The target is phosphoglycerate dehydrogenase from Halobacteria, an enzyme of serine biosynthesis, and the sequence here may cover just one domain of it. The site is an exposed beta-strand edge flanked by helices and loops, with hydrophobic patches set among charged side chains.

Target sequence: MTNTDPIRRLGVYDWGTHPCPASALSDELAGSDLEVDVCDLDTVDEFDGVVTVYHHDEFLNAVDWVHTIRSGYDDFPLDAYEERGVIVTNSTGIAGDLVAESAIGLLCMLAKGFHRFRDAQAEHEWGRLPWRRPFELGESTACIVGLGQIGSSVAARAGVLGMDVTGVDVRPVSTLGLDRIHDVETLTDAVRDARFVVLTTPLNDATHGLVDAEVLAAMRDDAFVVNVSRGAIVDEDALEAALDTGEIAGAALDVFETEPLPEGSPLWDMEEVIVTPHAAAQSVTYGERVARLIETNVGRFDHGAEPWNRVV

Starting minibinder, 63 residues: MYVIIVFRWKKNSGGTESIYAVARLLPIYNALEDYFRKNGLEDDPEARELLRRILEEMQRIAS

Here is the predicted structure of the unmutated complex.
Amino acid sequence: MTNTDPIRRLGVYDWGTHPCPASALSDELAGSDLEVDVCDLDTVDEFDGVVTVYHHDEFLNAVDWVHTIRSGYDDFPLDAYEERGVIVTNSTGIAGDLVAESAIGLLCMLAKGFHRFRDAQAEHEWGRLPWRRPFELGESTACIVGLGQIGSSVAARAGVLGMDVTGVDVRPVSTLGLDRIHDVETLTDAVRDARFVVLTTPLNDATHGLVDAEVLAAMRDDAFVVNVSRGAIVDEDALEAALDTGEIAGAALDVFETEPLPEGSPLWDMEEVIVTPHAAAQSVTYGERVARLIETNVGRFDHGAEPWNRVV
Amino acid sequence: MYVIIVFRWKKNSGGTESIYAVARLLPIYNALEDYFRKNGLEDDPEARELLRRILEEMQRIAS
């Protein structure tokens, strides 16, 4: 077990306002024994640890601990941190219910066509959808791809709404003989009956491009894709083609292969598509949730314990 | 390349408790699988049987 000295001075790097303001997190962390200040790259070396969104090279030789307020850390040079004895932790697990609630909201919007009514409102149109178009979530099947904290939270909520749930755990082939134990079902089989395919799995070599033209072609033509995890899980060209030809009925996308979504993307113009700006975890409580994790880890450092969510 | 494990919950089949039970068991299954792989037990009949039994129990919980 690798320990560090107690953390007494914590810098909050001034990343701006997304997913919450750095100053709001700093305010949440104000406590009796912990000195917390907003910092920049010139002052970060004055602190024992730093809280950030993204990696900055200045952190490598400045602090004993780096905490990212996100769950993702693919921009972090983990080997370099390990070489320097700097502990890195992330925020996995703080926002699973937030993302799940956003996903359920998106399911409701797709099922009821609220996005279409909102578009009609902007044109002052009193336009109902065709009588067969709106439907209820109950009795429908949701295929939830990923059964981590986000995916299980979506699955549970879908179940409460009366849906059948198919849960999918995606694994690389290199795991212990998994294809011999579990080789009877493919992703195309799993999505075949689903009205919604909801993507909640992390992005890795096994999940990159997971939802491709073959998977989309296997889906019902009245089904929807909902992506609240990472854009590259879906082959975006294949998705655009499937939407354009009516192979699937629509999509709700919080994430994209390139973010911000480029101005020229046809996804902006598809009325069957809901676009949100990587905001599924956005909440007034985000800073509070991160602060509780940080405070827990500060306490664990004081006792010589392994911090939660250690990635280095 | 990937493989999948599939779990199915029919409406009214076990509610939220069984979904969360499976979600808590998956990391345990993963930890055992990783332990066996790291220790050269990929083809050990007892290791494979233990993983199979845990998976069957997760799928039974989900049914």

All the structures and outcomes below come from computational prediction rather than measurement, so real binding may differ.

The starting binder lays its N-terminal strand along the target's edge, with M1, V3, I5, F7 and W9 making backbone hydrogen bonds to target V173, R171, D169, G167 and V165, respectively. Its first helix covers the neighboring surface, from target A156 across L147 to R171 and L176. Each candidate is built on the running best and compared with it, beginning with this design.

The first candidate, L26Y, is computed to be unfavorable, so the starting design stays. L26, in the binder's first helix, rests against target L147 and D169. Tyrosine keeps those contacts, reaches target R171 and hydrogen bonds to D169. Meanwhile, binder M1 loses its backbone bond to target V173, and binder I5 loses contact with R171. The larger ring may be unsettling the strand pairing, though the helix also gains hydrogen bonds and the contacts give no firm explanation.

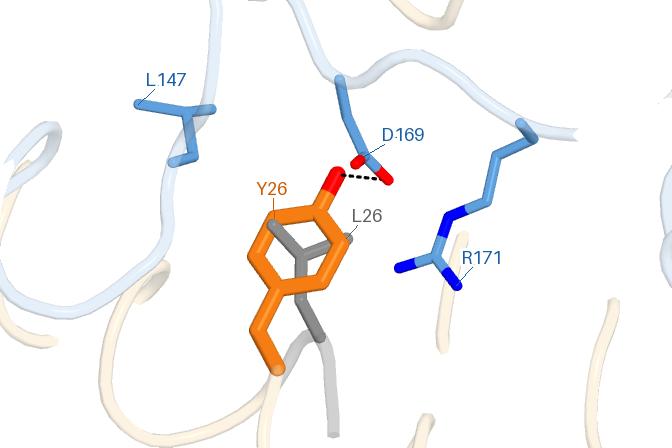
L26Y beside target L147, D169 and R171, with the old side chain in gray, the new one in orange and target residues in blue. Here and below, any dashes link polar atoms that lie close in one sampled model; only those that persist from model to model count as bonds in the text.

V3R, on the binder's strand, is computed to be favorable and becomes the running best. Valine lies against target R171 and shares a backbone hydrogen bond with it. Arginine preserves both interactions and extends to target V173, at the price of putting two positive charges close together. Elsewhere, binder D34 gains a salt bridge to R171 and binder Y2 reaches target A206. The longer side chain and these adjustments plausibly outweigh the repulsion.

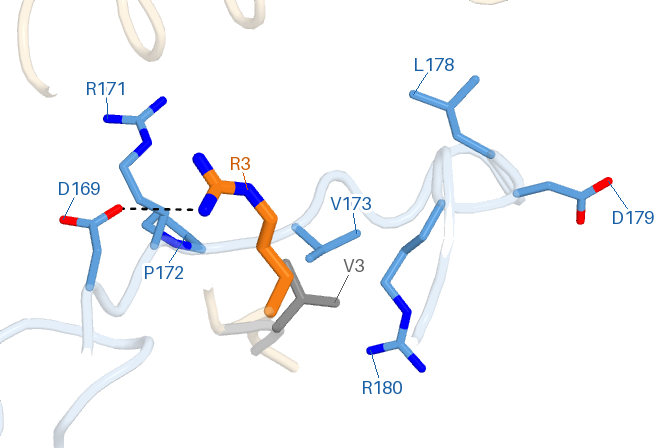
V3R with nearby target residues, including R171, V173 and D179.

Next comes F7K, which is computed to be strongly unfavorable and is discarded. F7 sits on the binder's strand, its ring against target L147 and its backbone bonded to target G167. With lysine, the model cannot place the binder reliably, so there are no new contacts to read. A charged, flexible side chain is probably a poor substitute for a ring covering a hydrophobic patch.

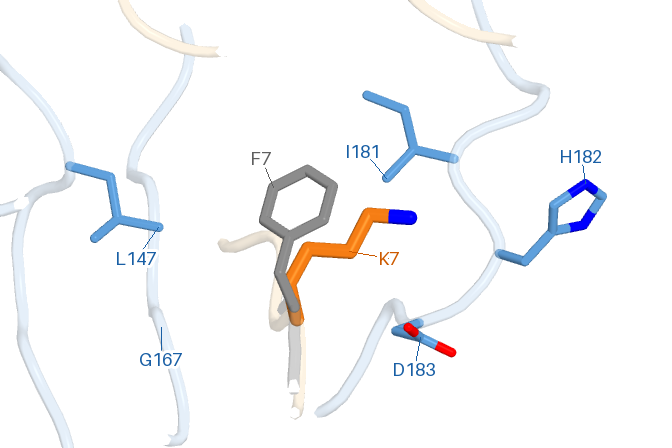
F7K with the surrounding target residues, including L147 and G167.

The pair R8L/K11R is computed to be highly unfavorable, leaving the running best as it is. R8, on the strand, forms a salt bridge with target E185. K11, in the following loop, forms one with target E139 and also touches G162 and hydrogen bonds with D164. The candidate yields no trustworthy binding arrangement. Leucine cannot make the E185 bridge, while arginine at 11 keeps the charge but alters its shape. Either change could be responsible.

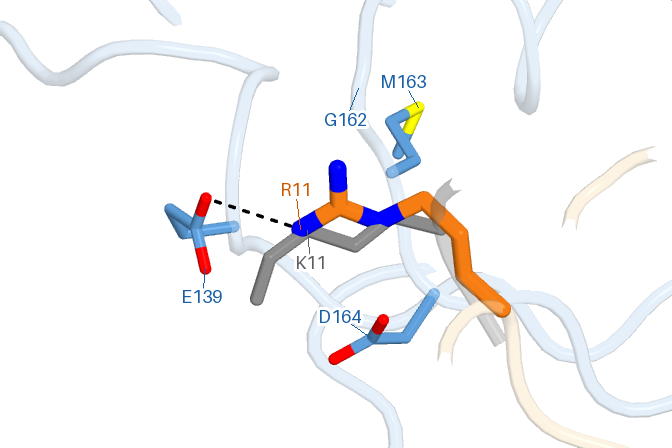
K11R near target E139, G162, M163 and D164.

L26Y, now on the design carrying V3R, is computed to be unfavorable and is not kept. As before, tyrosine retains leucine's contacts with target L147 and D169, adds a hydrogen bond to D169 and touches target R171. This time binder R3 shifts from the R171 side chain toward target L178, and binder T16 leaves target A156. Both results suggest that an extra hydrogen bond does not pay for accommodating a bulkier residue here.

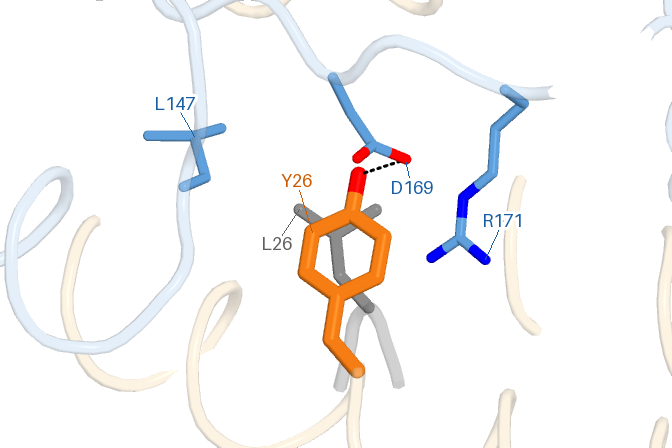
L26Y alongside target L147, D169 and R171.

For Y2E/Y20L, the outcome is computed to be very unfavorable, and both tyrosines stay. Y2, at the start of the strand, covers target V170, A206 and L210, whereas glutamate only grazes L210. Y20, in the first helix, lies over target S152, S153 and A156, whereas leucine just brushes S152 and A156. Packing thins out at two separate places, which likely explains the drop, but the blame cannot be divided between the changes.

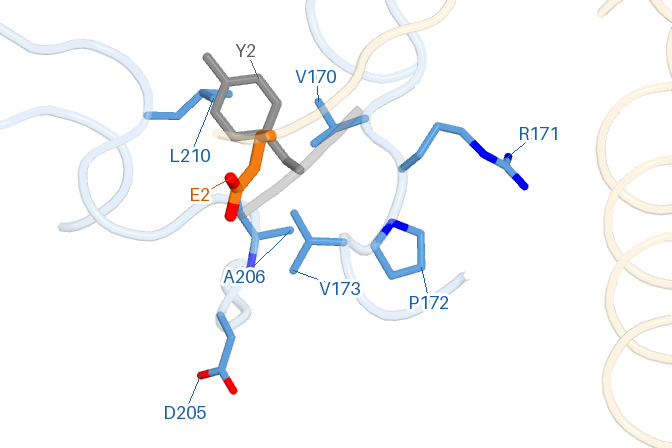
Y2E with nearby target residues, including V170, A206 and L210.

I4W is computed to be unfavorable, so isoleucine remains. I4 fits from the binder's strand against target V168, E185, T186 and L187. Tryptophan gives up L187 and spreads to target V170, P172, A206 and L210. Binder Y2 loses V170 and L210, and binder R3 trades its backbone bond with target R171 for one with V173. The big ring appears to take over its neighbor's space and shift the strand, so touching more of the target brings no benefit.

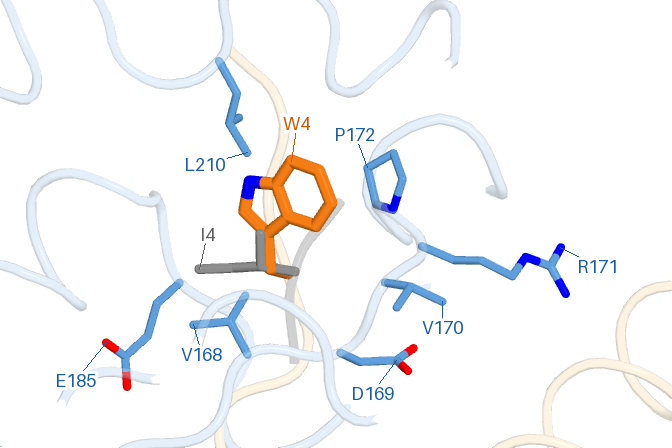
I4W among target residues including V168, V170, P172 and L210.

Changing two strand positions with I5S/F7T is computed to be strongly unfavorable, and neither change is adopted. Serine and threonine keep the original backbone bonds to target D169 and G167, but threonine loses the phenylalanine's contact with target L147. This suggests that backbone pairing needs support from the side chains. Serine is also a weaker strand former than isoleucine and may share in the damage.

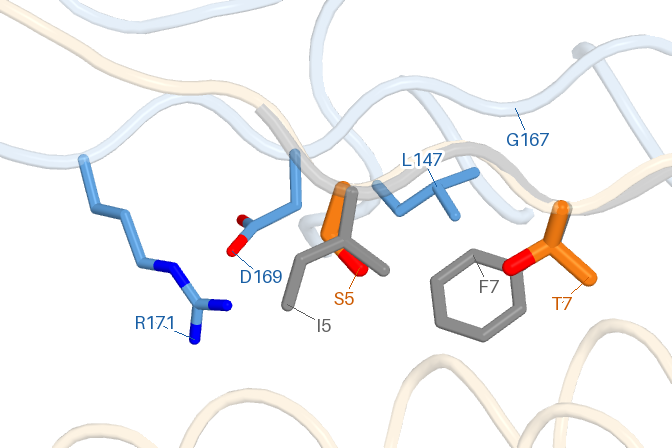
I5S/F7T opposite target L147, G167, D169 and R171.

The candidate M1G/W9F/R37E is computed to be favorable, and all three changes enter the running best. At the binder's tip, glycine makes only light contact where methionine had a backbone bond to target V173. Phenylalanine at loop position 9 preserves tryptophan's packing and backbone bond with target V165. In the first helix, R37 sat near the like charge of target R171, while glutamate hydrogen bonds to target S174 and lies against S174 and L176. Swapping repulsion for a hydrogen bond is an appealing explanation, although R37E is never tested alone.

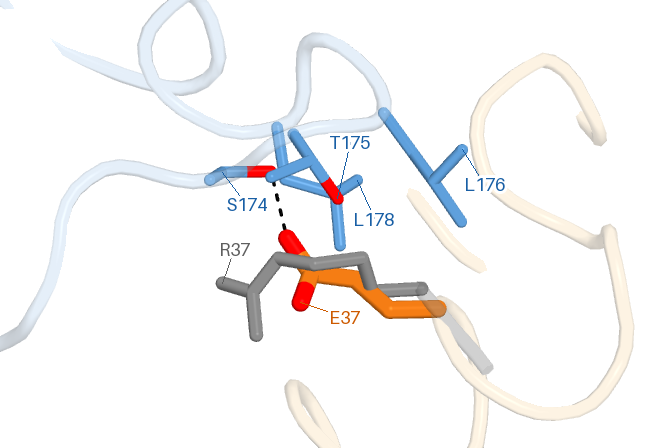
R37E beside target S174, T175, L176 and L178.

F7I/Y29W is computed to be unfavorable and goes no further. Isoleucine keeps the strand's backbone bond to target G167 but, despite being hydrophobic, loses F7's contact with target L147. In the first helix, tryptophan rests on target H182, which Y29 only skimmed, and binder E37 loses its hydrogen bond to target S174. A shorter side chain at 7 may simply lack the reach, though Y29W could contribute too.

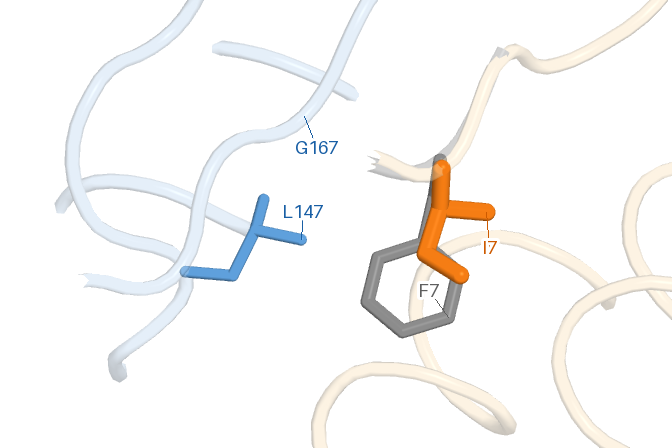
F7I next to target L147 and G167.

With V6N/F7T, the result is computed to be severely unfavorable, so the running best holds. These adjacent strand residues originally contact target E185 and L147, respectively, and the altered binder has no dependable placement. The result fits the other replacements of F7, but asparagine's poor strand preference could also matter.

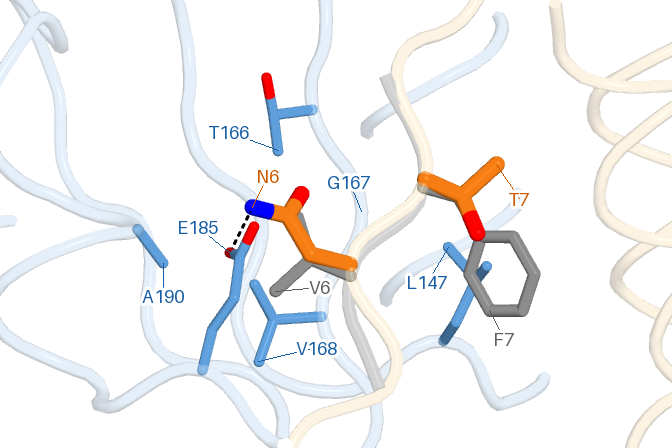
V6N/F7T with nearby target residues, including L147, G167 and E185.

I4T/E42A/L51M is computed to be about neutral, and the running best is retained. Threonine keeps isoleucine's contacts with target V168 and L187, loses V170 and T186, and hydrogen bonds to the backbone of E185. Alanine at loop position 42 still touches target L176 and L178, while methionine in the second helix loosens L51's contact with target I181. Position 4 seems to tolerate a small, uncharged, branched residue, unless the changes are offsetting one another.

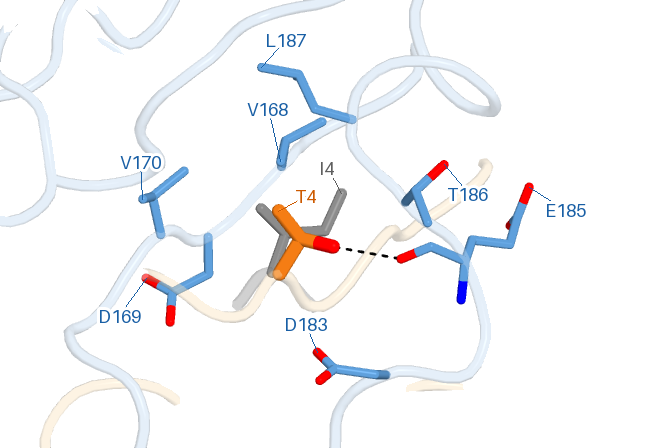
I4T amid target residues including V168, E185 and L187.

G15Q/E33V, both in the first helix, is computed to be favorable and becomes the running best. G15 has no consistent target contact, and glutamine only brushes target G159. Valine gives up E33's salt bridge to target R171 and sits lightly against R171, L176 and L178. The contacts do not explain the gain. Glutamine may stabilize the helix better than glycine, and binder D34 remains to pair with R171, but neither change is isolated.

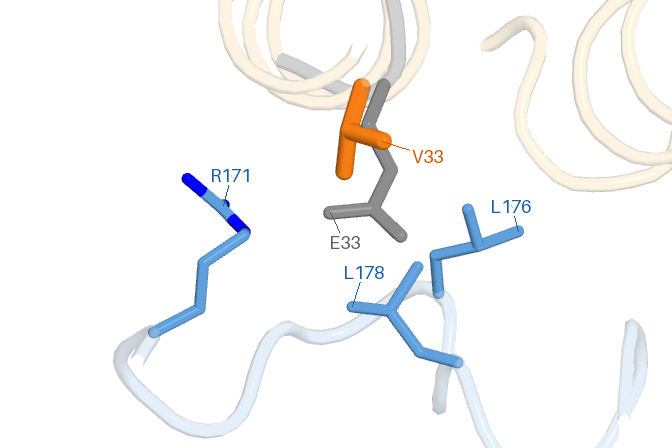
E33V near target R171, L176 and L178.

I4E/L26I is computed to be strongly unfavorable and is dropped. Glutamate on the strand still touches target V168, T186 and L187, but loses isoleucine's contacts with V170 and E185. Isoleucine at helix position 26 keeps leucine's contacts with target L147 and D169. Elsewhere, binder Y2 leaves target L210 and binder D34 loses its bridge to target R171. A negative charge among hydrophobic residues and near acidic E185 is the likelier problem, although L26I cannot be cleared.

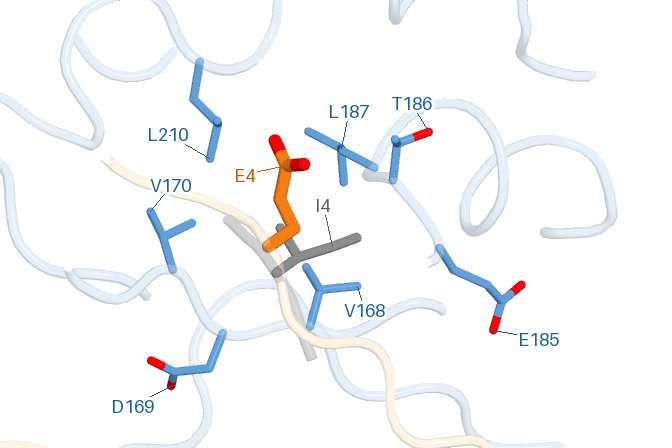
I4E with surrounding target residues, including V168, V170, E185 and L187.

The best design overall carries M1G/V3R/W9F/G15Q/E33V/R37E. It is computed to be far more favorable than the start, with a confidently predicted interface. In this model, binder G1 makes the backbone bond to target V173, and binder R3 forms a salt bridge with target D179.

Final sequence: GYRIIVFRFKKNSGQTESIYAVARLLPIYNALVDYFEKNGLEDDPEARELLRRILEEMQRIAS

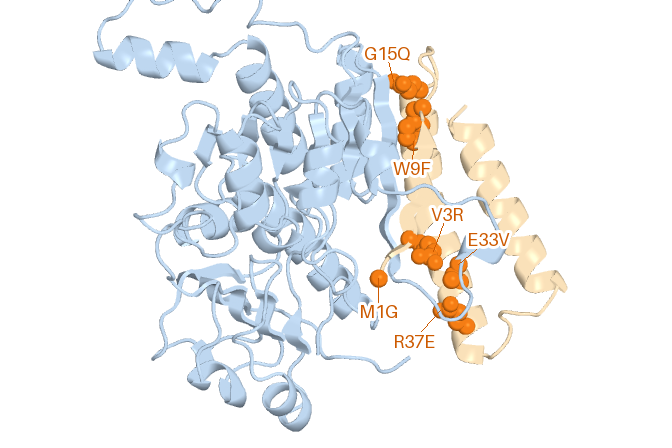
The whole final complex, with the target in pale blue, the binder in pale orange and the side chains that differ from the start as orange spheres.

For this target, the predictions favor a binder strand paired along the edge from V165 to V173 and backed by well-fitted side chains. The clearest preference is for phenylalanine at binder position 7, against target L147, since every candidate replacing it does worse. Position 4 suits a compact, uncharged residue against target V168 and L187, and position 26 suits leucine. Arginine is favored at position 3. Less certainly, because they were changed only in combination, the predictions favor tyrosines at 2 and 20, positive residues at 8 and 11 facing the target's acidic side chains, and glutamate at 37 beside target S174. They argue against extra bulk at 4 or 26, charge on the hydrophobic patches, and small polar replacements for F7, even when the backbone hydrogen bonds survive.